A leucine on the target's last helix sits where both helices of a 68-residue minibinder meet its surface. The target is a putative transcriptional regulator from Bacillota. Nothing here is measured in a laboratory: the structures are predicted, and each effect is judged by computation alone.

Target sequence: MNNHYGGRLCAYVTTVGGRIKKLRTDAGYTQEELAIELHLEGKSAISNYENNSRGVSAEMLTQLSRLFHVSADYILNGDSPDNLDHIVNEAIEILNNLKTDKAKKSALELLRQIQILEG

Starting binder: SEEEEEFRRVLRLFVIIYRLMYAIFRRKLRNARSARARRRAIRRFLQVMPGFLEELEDYLEYARKLLQ

Modelled complex:
Amino acid sequence: MNNHYGGRLCAYVTTVGGRIKKLRTDAGYTQEELAIELHLEGKSAISNYENNSRGVSAEMLTQLSRLFHVSADYILNGDSPDNLDHIVNEAIEILNNLKTDKAKKSALELLRQIQILEG
Amino acid sequence: SEEEEEFRRVLRLFVIIYRLMYAIFRRKLRNARSARARRRAIRRFLQVMPGFLEELEDYLEYARKLLQ
């Protein structure tokens, strides 16, 4: 049934566990280090989350969302065409940290293009 | 340096804005119920991409002079 051949090596981030693994590795945590951070019994708990054999509770979802600064919706649903909140939040974070007038001016022009595109 | 850090922040912003533009475009294509609606979505994307590319080129030229 799952015959999306795009399931090659790159499709593993299409599941909740796959997104947790990407967040962990991008941040530089080993499974053991993440287990310690989340007060879990050991790296096997992380492995079970990442292979989707262990479901993510609301409490765990909240902890992951806070730790990695992503929405719970991203962890649960990923990059859906209808859910842009995590992309927008990431952009807002960058905008708040721009230091030069040139960078801020460029950012404003890009936002005007977004407005045009949304129509 | 602070200039290098700002350069990286701005490049990441360009990446994120492109991702947002493309996500909006995909949503409009997915939701289009007719060929006319699909063509309109494509036309809007083509309307904004030159502006995005011009801003990127302008910023890269600025950064080249600043960081040489």

That leucine, L110, shares a hydrophobic surface with the target's I94, L95, I114 and L117. The binder's first helix runs along it, from E6 at the target's L98–T100 loop to K28 at the target's E118. The second helix lies alongside, reaching the target's K102. Each mutant is made from the current lead, initially the starting binder, and compared with it. All changes are in the binder.

The first mutant, I to S at position 17 with E to R at position 55, ranks lower. Binder I17 touches the target's L110 and I114, whereas serine reaches only L110. Arginine keeps E55's contact with target E109 but loses L110 and a hydrogen bond to S106. Either loss could be responsible, and the starting binder stays.

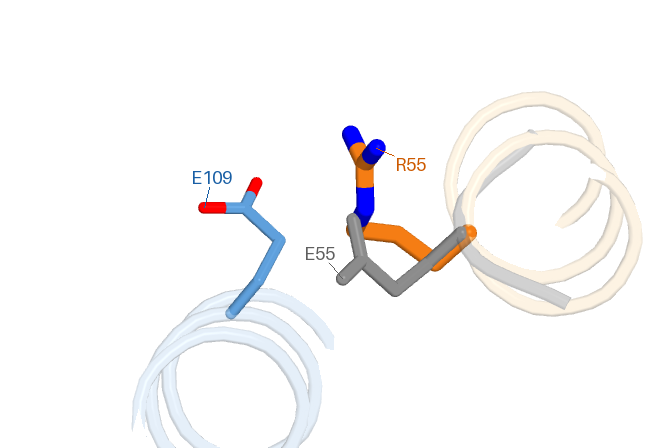
E to R at position 55 beside target E109, with the old side chain gray, the new one orange and the target blue. These views use one predicted model apiece and draw its polar contacts as dashes; the text follows the consensus of the predictions, so the two can differ.

Changing R to A at position 40 is predicted to stabilize the complex, and this mutant becomes the current lead. Neither side chain, on the second helix, holds a steady contact with the target. Alanine's preference for helices may help, but the contacts offer no explanation.

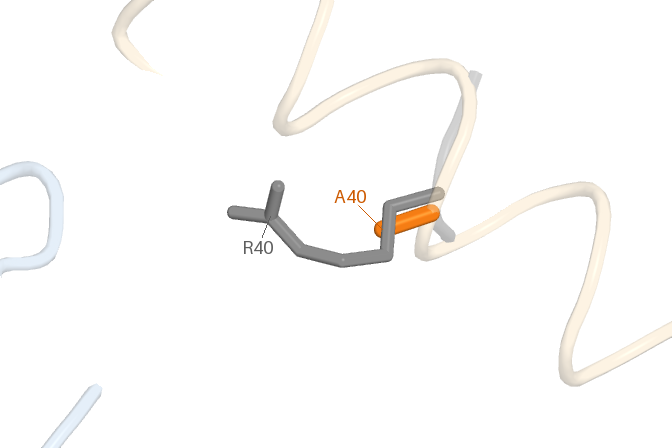
R to A at position 40, with no target residue near enough to draw.

M to L at position 21 with R to K at position 27 leaves the ranking about level, so the current lead stands. Leucine keeps methionine's hydrophobic contacts with target I114 and L117 and adds Q113. Lysine gives up arginine's contact with target P81 and only grazes D82.

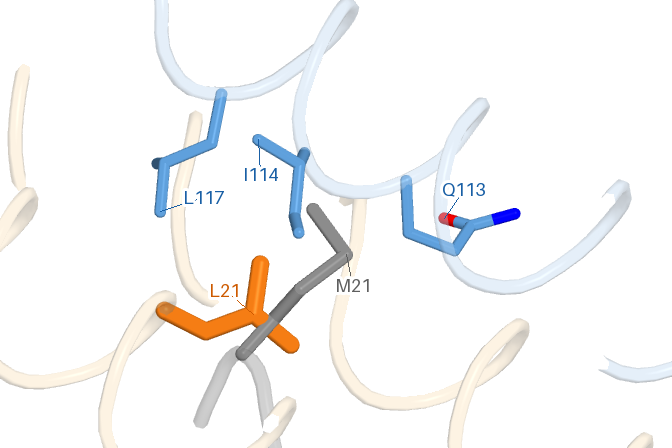
M to L at position 21, with target Q113, I114 and L117.

With E to F at position 6, the binder is far less likely to bind, by the model. The glutamate hydrogen-bonds to the backbone of target K99 and T100 and to the T100 side chain. Phenylalanine cannot make these bonds, which probably explains why no reliable binding arrangement emerges. The change is dropped.

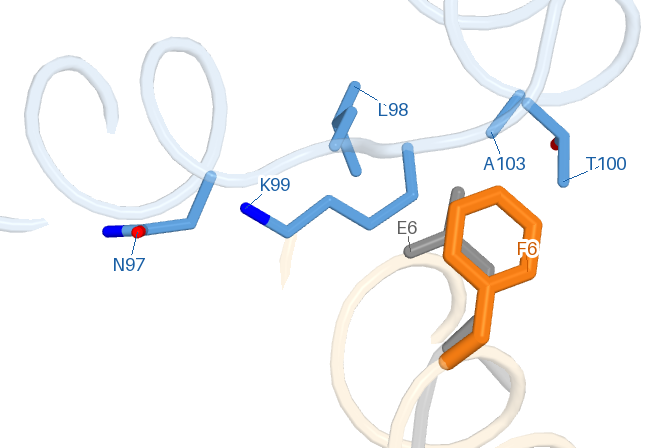
E to F at position 6, placed on the earlier pose beside target N97–T100 and A103.

E to V at position 6 with R to F at position 30 is computed to be strongly unfavorable and is discarded. The model again cannot place the binder with confidence. Valine has no polar group for the target loop, and phenylalanine cannot keep R30's salt bridge to target D82, so the two effects are confounded.

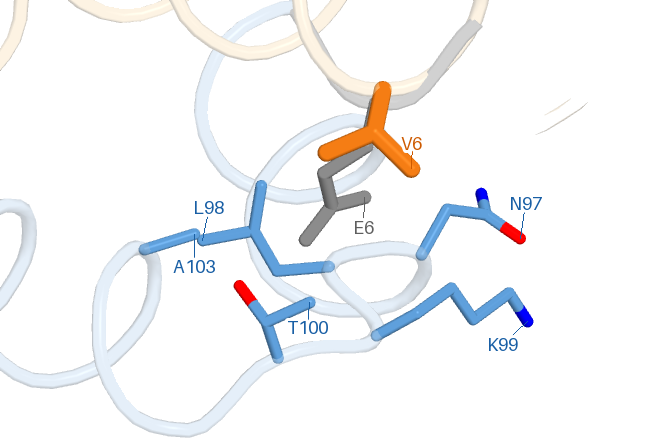
E to V at position 6, placed on the earlier pose beside target N97–T100 and A103.

Combining R to V at position 27 with K to D at position 28 is predicted to weaken binding. At this end of the first helix, valine leaves target P81 and merely brushes Y12. Aspartate pairs with target R8, abandoning lysine's hydrogen bond to the E118 backbone. Binder R30, R44 and F45 also lose contacts, suggesting a shift that the new salt bridge does not repay. Neither change is kept.

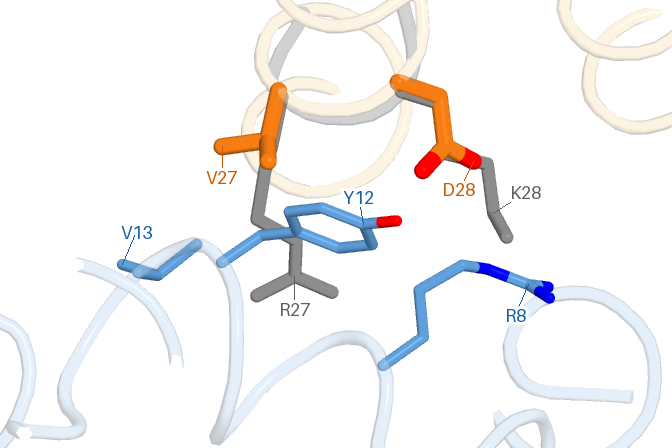
R to V at position 27 and K to D at position 28, with target R8, Y12 and V13.

R to T at position 19 makes no appreciable difference to the prediction and is not adopted. The arginine only skims target H86, I87 and E90, so it has little to lose. Threonine settles against I87, while binder L13 trades target L110 for A91.

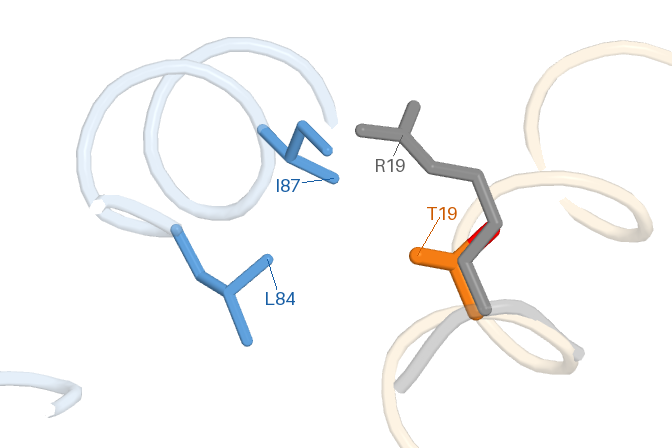
R to T at position 19, with target L84 and I87.

The mutant with E to W at position 6 ranks far lower and has no dependable pose. Tryptophan is bulky and cannot accept hydrogen bonds as a carboxylate does. With large and small hydrophobic replacements faring alike, the likely common cause is the loss of glutamate's bonds to the target loop. E6 stays.

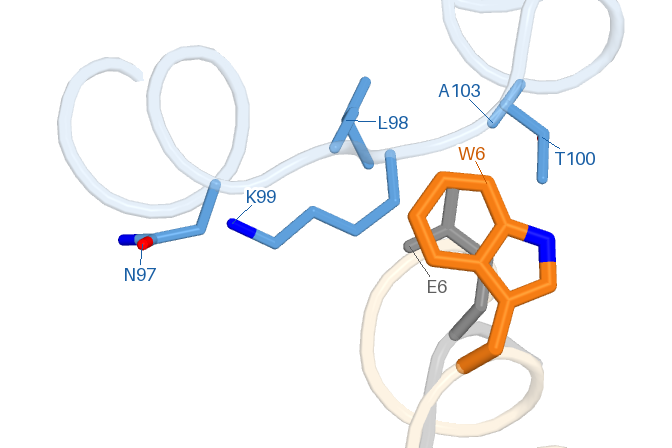
E to W at position 6, placed on the earlier pose beside target N97–T100 and A103.

K to Y at position 28 is predicted to destabilize the complex. Tyrosine keeps the bond to the target's E118 backbone and adds hydrogen bonds to its K22 and D26. However, it no longer rests against E118, binder L20 loses target I114, and binder R44 loses the target's I116 backbone. The new bonds seem to come at the expense of the main interface, and lysine is retained.

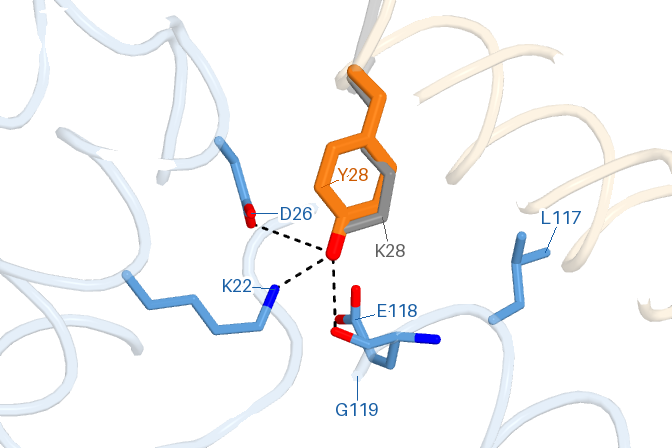
K to Y at position 28, with target K22, D26, L117, E118 and G119.

Replacing R with E at position 9 is computed to be unfavorable, leaving the current lead in place. Arginine donates a hydrogen bond to the backbone of target N97, which glutamate cannot do; it only glances off I94. Binder E6 also loses its packing against target L98 and K99, so R9 may help seat this end of the helix.

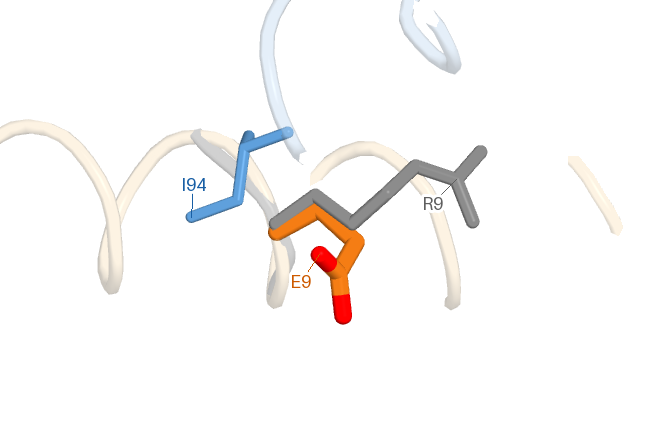
R to E at position 9, with target I94.

I to V at position 24 together with R to Q at position 44 is predicted to weaken binding greatly, and both are rejected. The shorter valine still meets target L117 and E118 but misses I114. Glutamine loses arginine's bond to the target's I116 backbone and scarcely reaches L117. Binder K28 and F45 lose contacts too, so both helices appear to loosen around the target's C-terminus, though neither change is isolated.

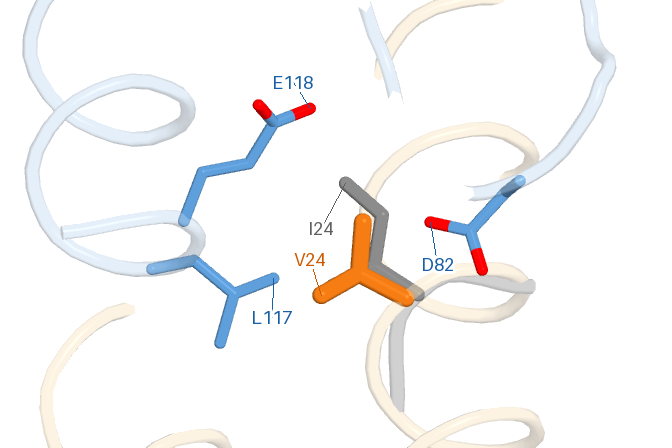
I to V at position 24, with target D82, L117 and E118.

A mutant carrying R to Y at position 33 ranks about the same and is set aside. The position lies in the loop between the binder's helices, where neither residue steadily engages the target. Binder R30 loses its salt bridge to target D82 with no evident cost.

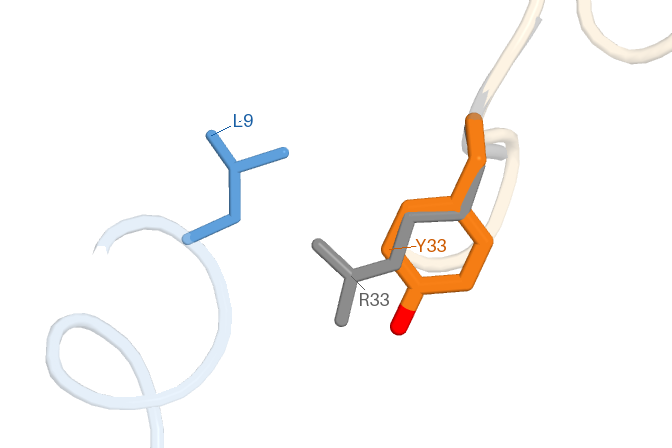
R to Y at position 33, with target L9.

R to S at position 12 plus A to L at position 37 makes the binder less likely to bind, by the model, and is not kept. Arginine pairs with target E90 and lies against I94; the short, neutral serine loses the pairing and hardly reaches I94. Position 37 has no steady target contact either way, making position 12 the likelier, though unproven, cause.

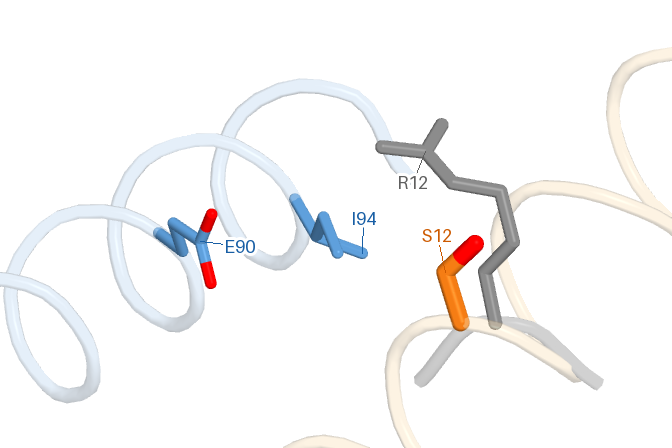
R to S at position 12, with target E90 and I94.

The pair I to T at position 16 and Y to R at position 22 is predicted to strengthen binding and gives a new current lead. Threonine keeps isoleucine's contacts with target E90 and A91. Arginine just reaches target D82, where tyrosine had no steady partner, and binder R12 gains a salt bridge to target E93. More polar residues may suit this acidic flank, but the credit cannot be divided.

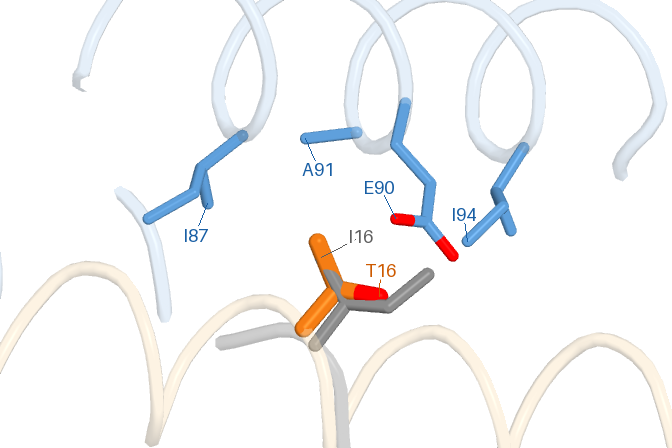
I to T at position 16, with target I87, E90, A91 and I94.

R to L at position 26 with K to E at position 28 ranks lower, and the current lead holds. Leucine exchanges a salt bridge to target D82 for contact with P81. Glutamate loses the bond to the target's E118 backbone and may be repelled by that acidic residue. As with the other replacements at position 28, binder R44 lets go of target I116.

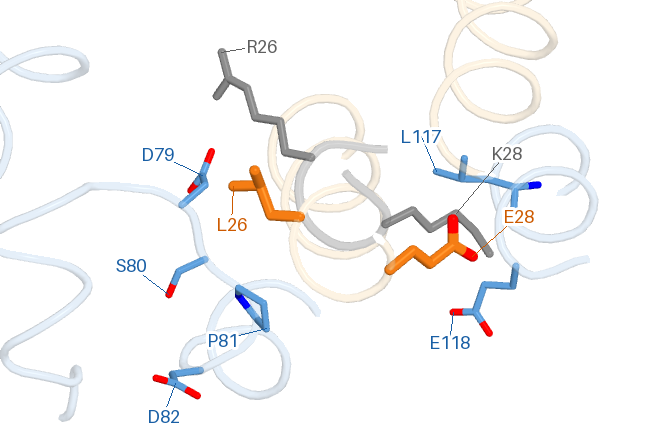
R to L at position 26 and K to E at position 28, with target D79–D82, L117 and E118.

I to V at position 17 with M to L at position 21 is computed to be roughly neutral and is not carried forward. Valine preserves the contacts with target L110 and I114, and leucine those with I114 and L117. This patch apparently tolerates modest differences in shape among hydrophobic side chains.

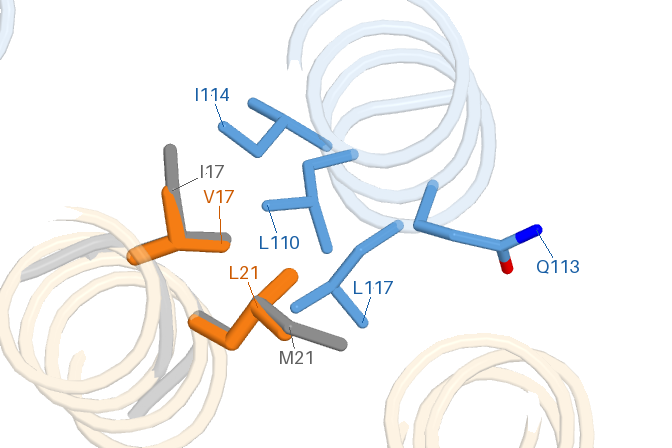
I to V at position 17 and M to L at position 21, with target L110, Q113, I114 and L117.

With L to Y at position 53 and E to L at position 55, the binder is more likely to bind, by the model, and becomes the current lead. Position 53 makes no steady target contact before or after. Leucine at 55 forgoes the hydrogen bond to target S106 but stays against E109 and L110. It plausibly removes a repulsion with E109 while covering L110, which arginine here did not reach, although neither change is tested alone.

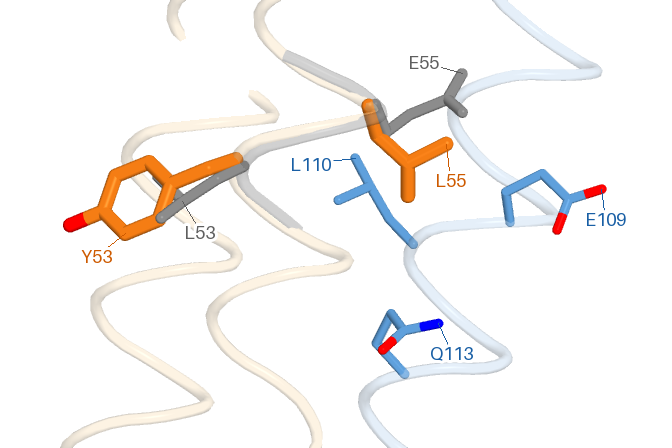
L to Y at position 53 and E to L at position 55, with target E109, L110 and Q113.

V to S at position 10 with T to V at position 16 is predicted to destabilize the complex and is dropped. Binder V10 rests on target A103, while serine makes only faint contact with A103 and L98. At position 16, valine meets target E90 and A91 just as threonine does. The contacts point toward position 10, but the lost threonine hydroxyl may also matter.

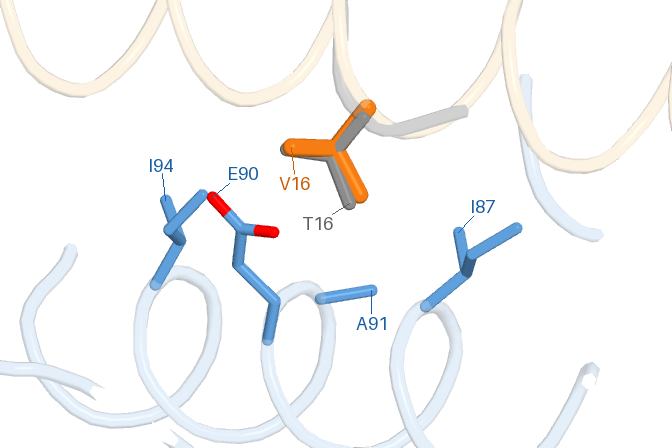
T to V at position 16, with target I87, E90, A91 and I94.

The best design overall carries I to T at position 16, Y to R at position 22, R to A at position 40, L to Y at position 53 and E to L at position 55. It ranks far higher than the starting binder, and its interface is predicted with confidence.

Final binder: SEEEEEFRRVLRLFVTIYRLMRAIFRRKLRNARSARARRAAIRRFLQVMPGFYELLEDYLEYARKLLQ

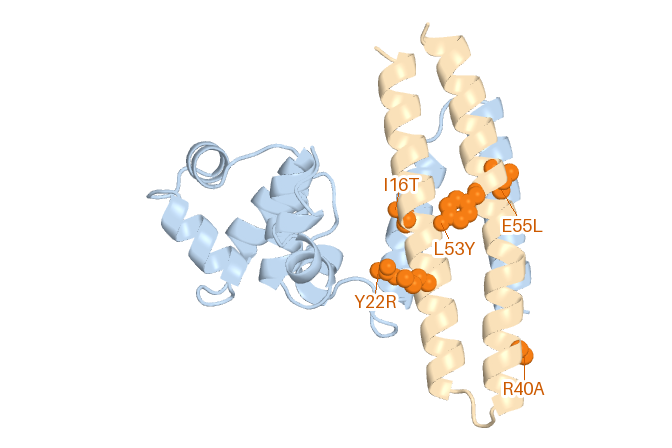
The final complex, with the target pale blue, the binder pale orange and side chains that differ from the start as orange spheres.

For this target, the predictions favor a hydrophobic center held by polar contacts at both ends. At one end, binder position 6 needs a hydrogen-bond acceptor, glutamate, for target K99 and T100, supported by R9 at the N97 backbone. At the other, binder K28 and R44 bond to backbone near the target's C-terminus. Between them, binder V10, L13, I17, L20, M21, I24, V48 and F52 cover the target's nonpolar surface, with room for conservative swaps at 17 and 21.

At the margins, the favored design has leucine at 55 beside target L110, threonine at 16, and arginines at 12, 19 and 22 along the acidic flank. Alanine at 40 is favored without touching the target. The predictions argue most strongly against hydrophobic residues at position 6 and against shortening 24 and 44 together. They also disfavor glutamate at 9 and tyrosine at 28 and, less certainly because those changes come in pairs, acids at 28 and serine at 10, 12 or 17.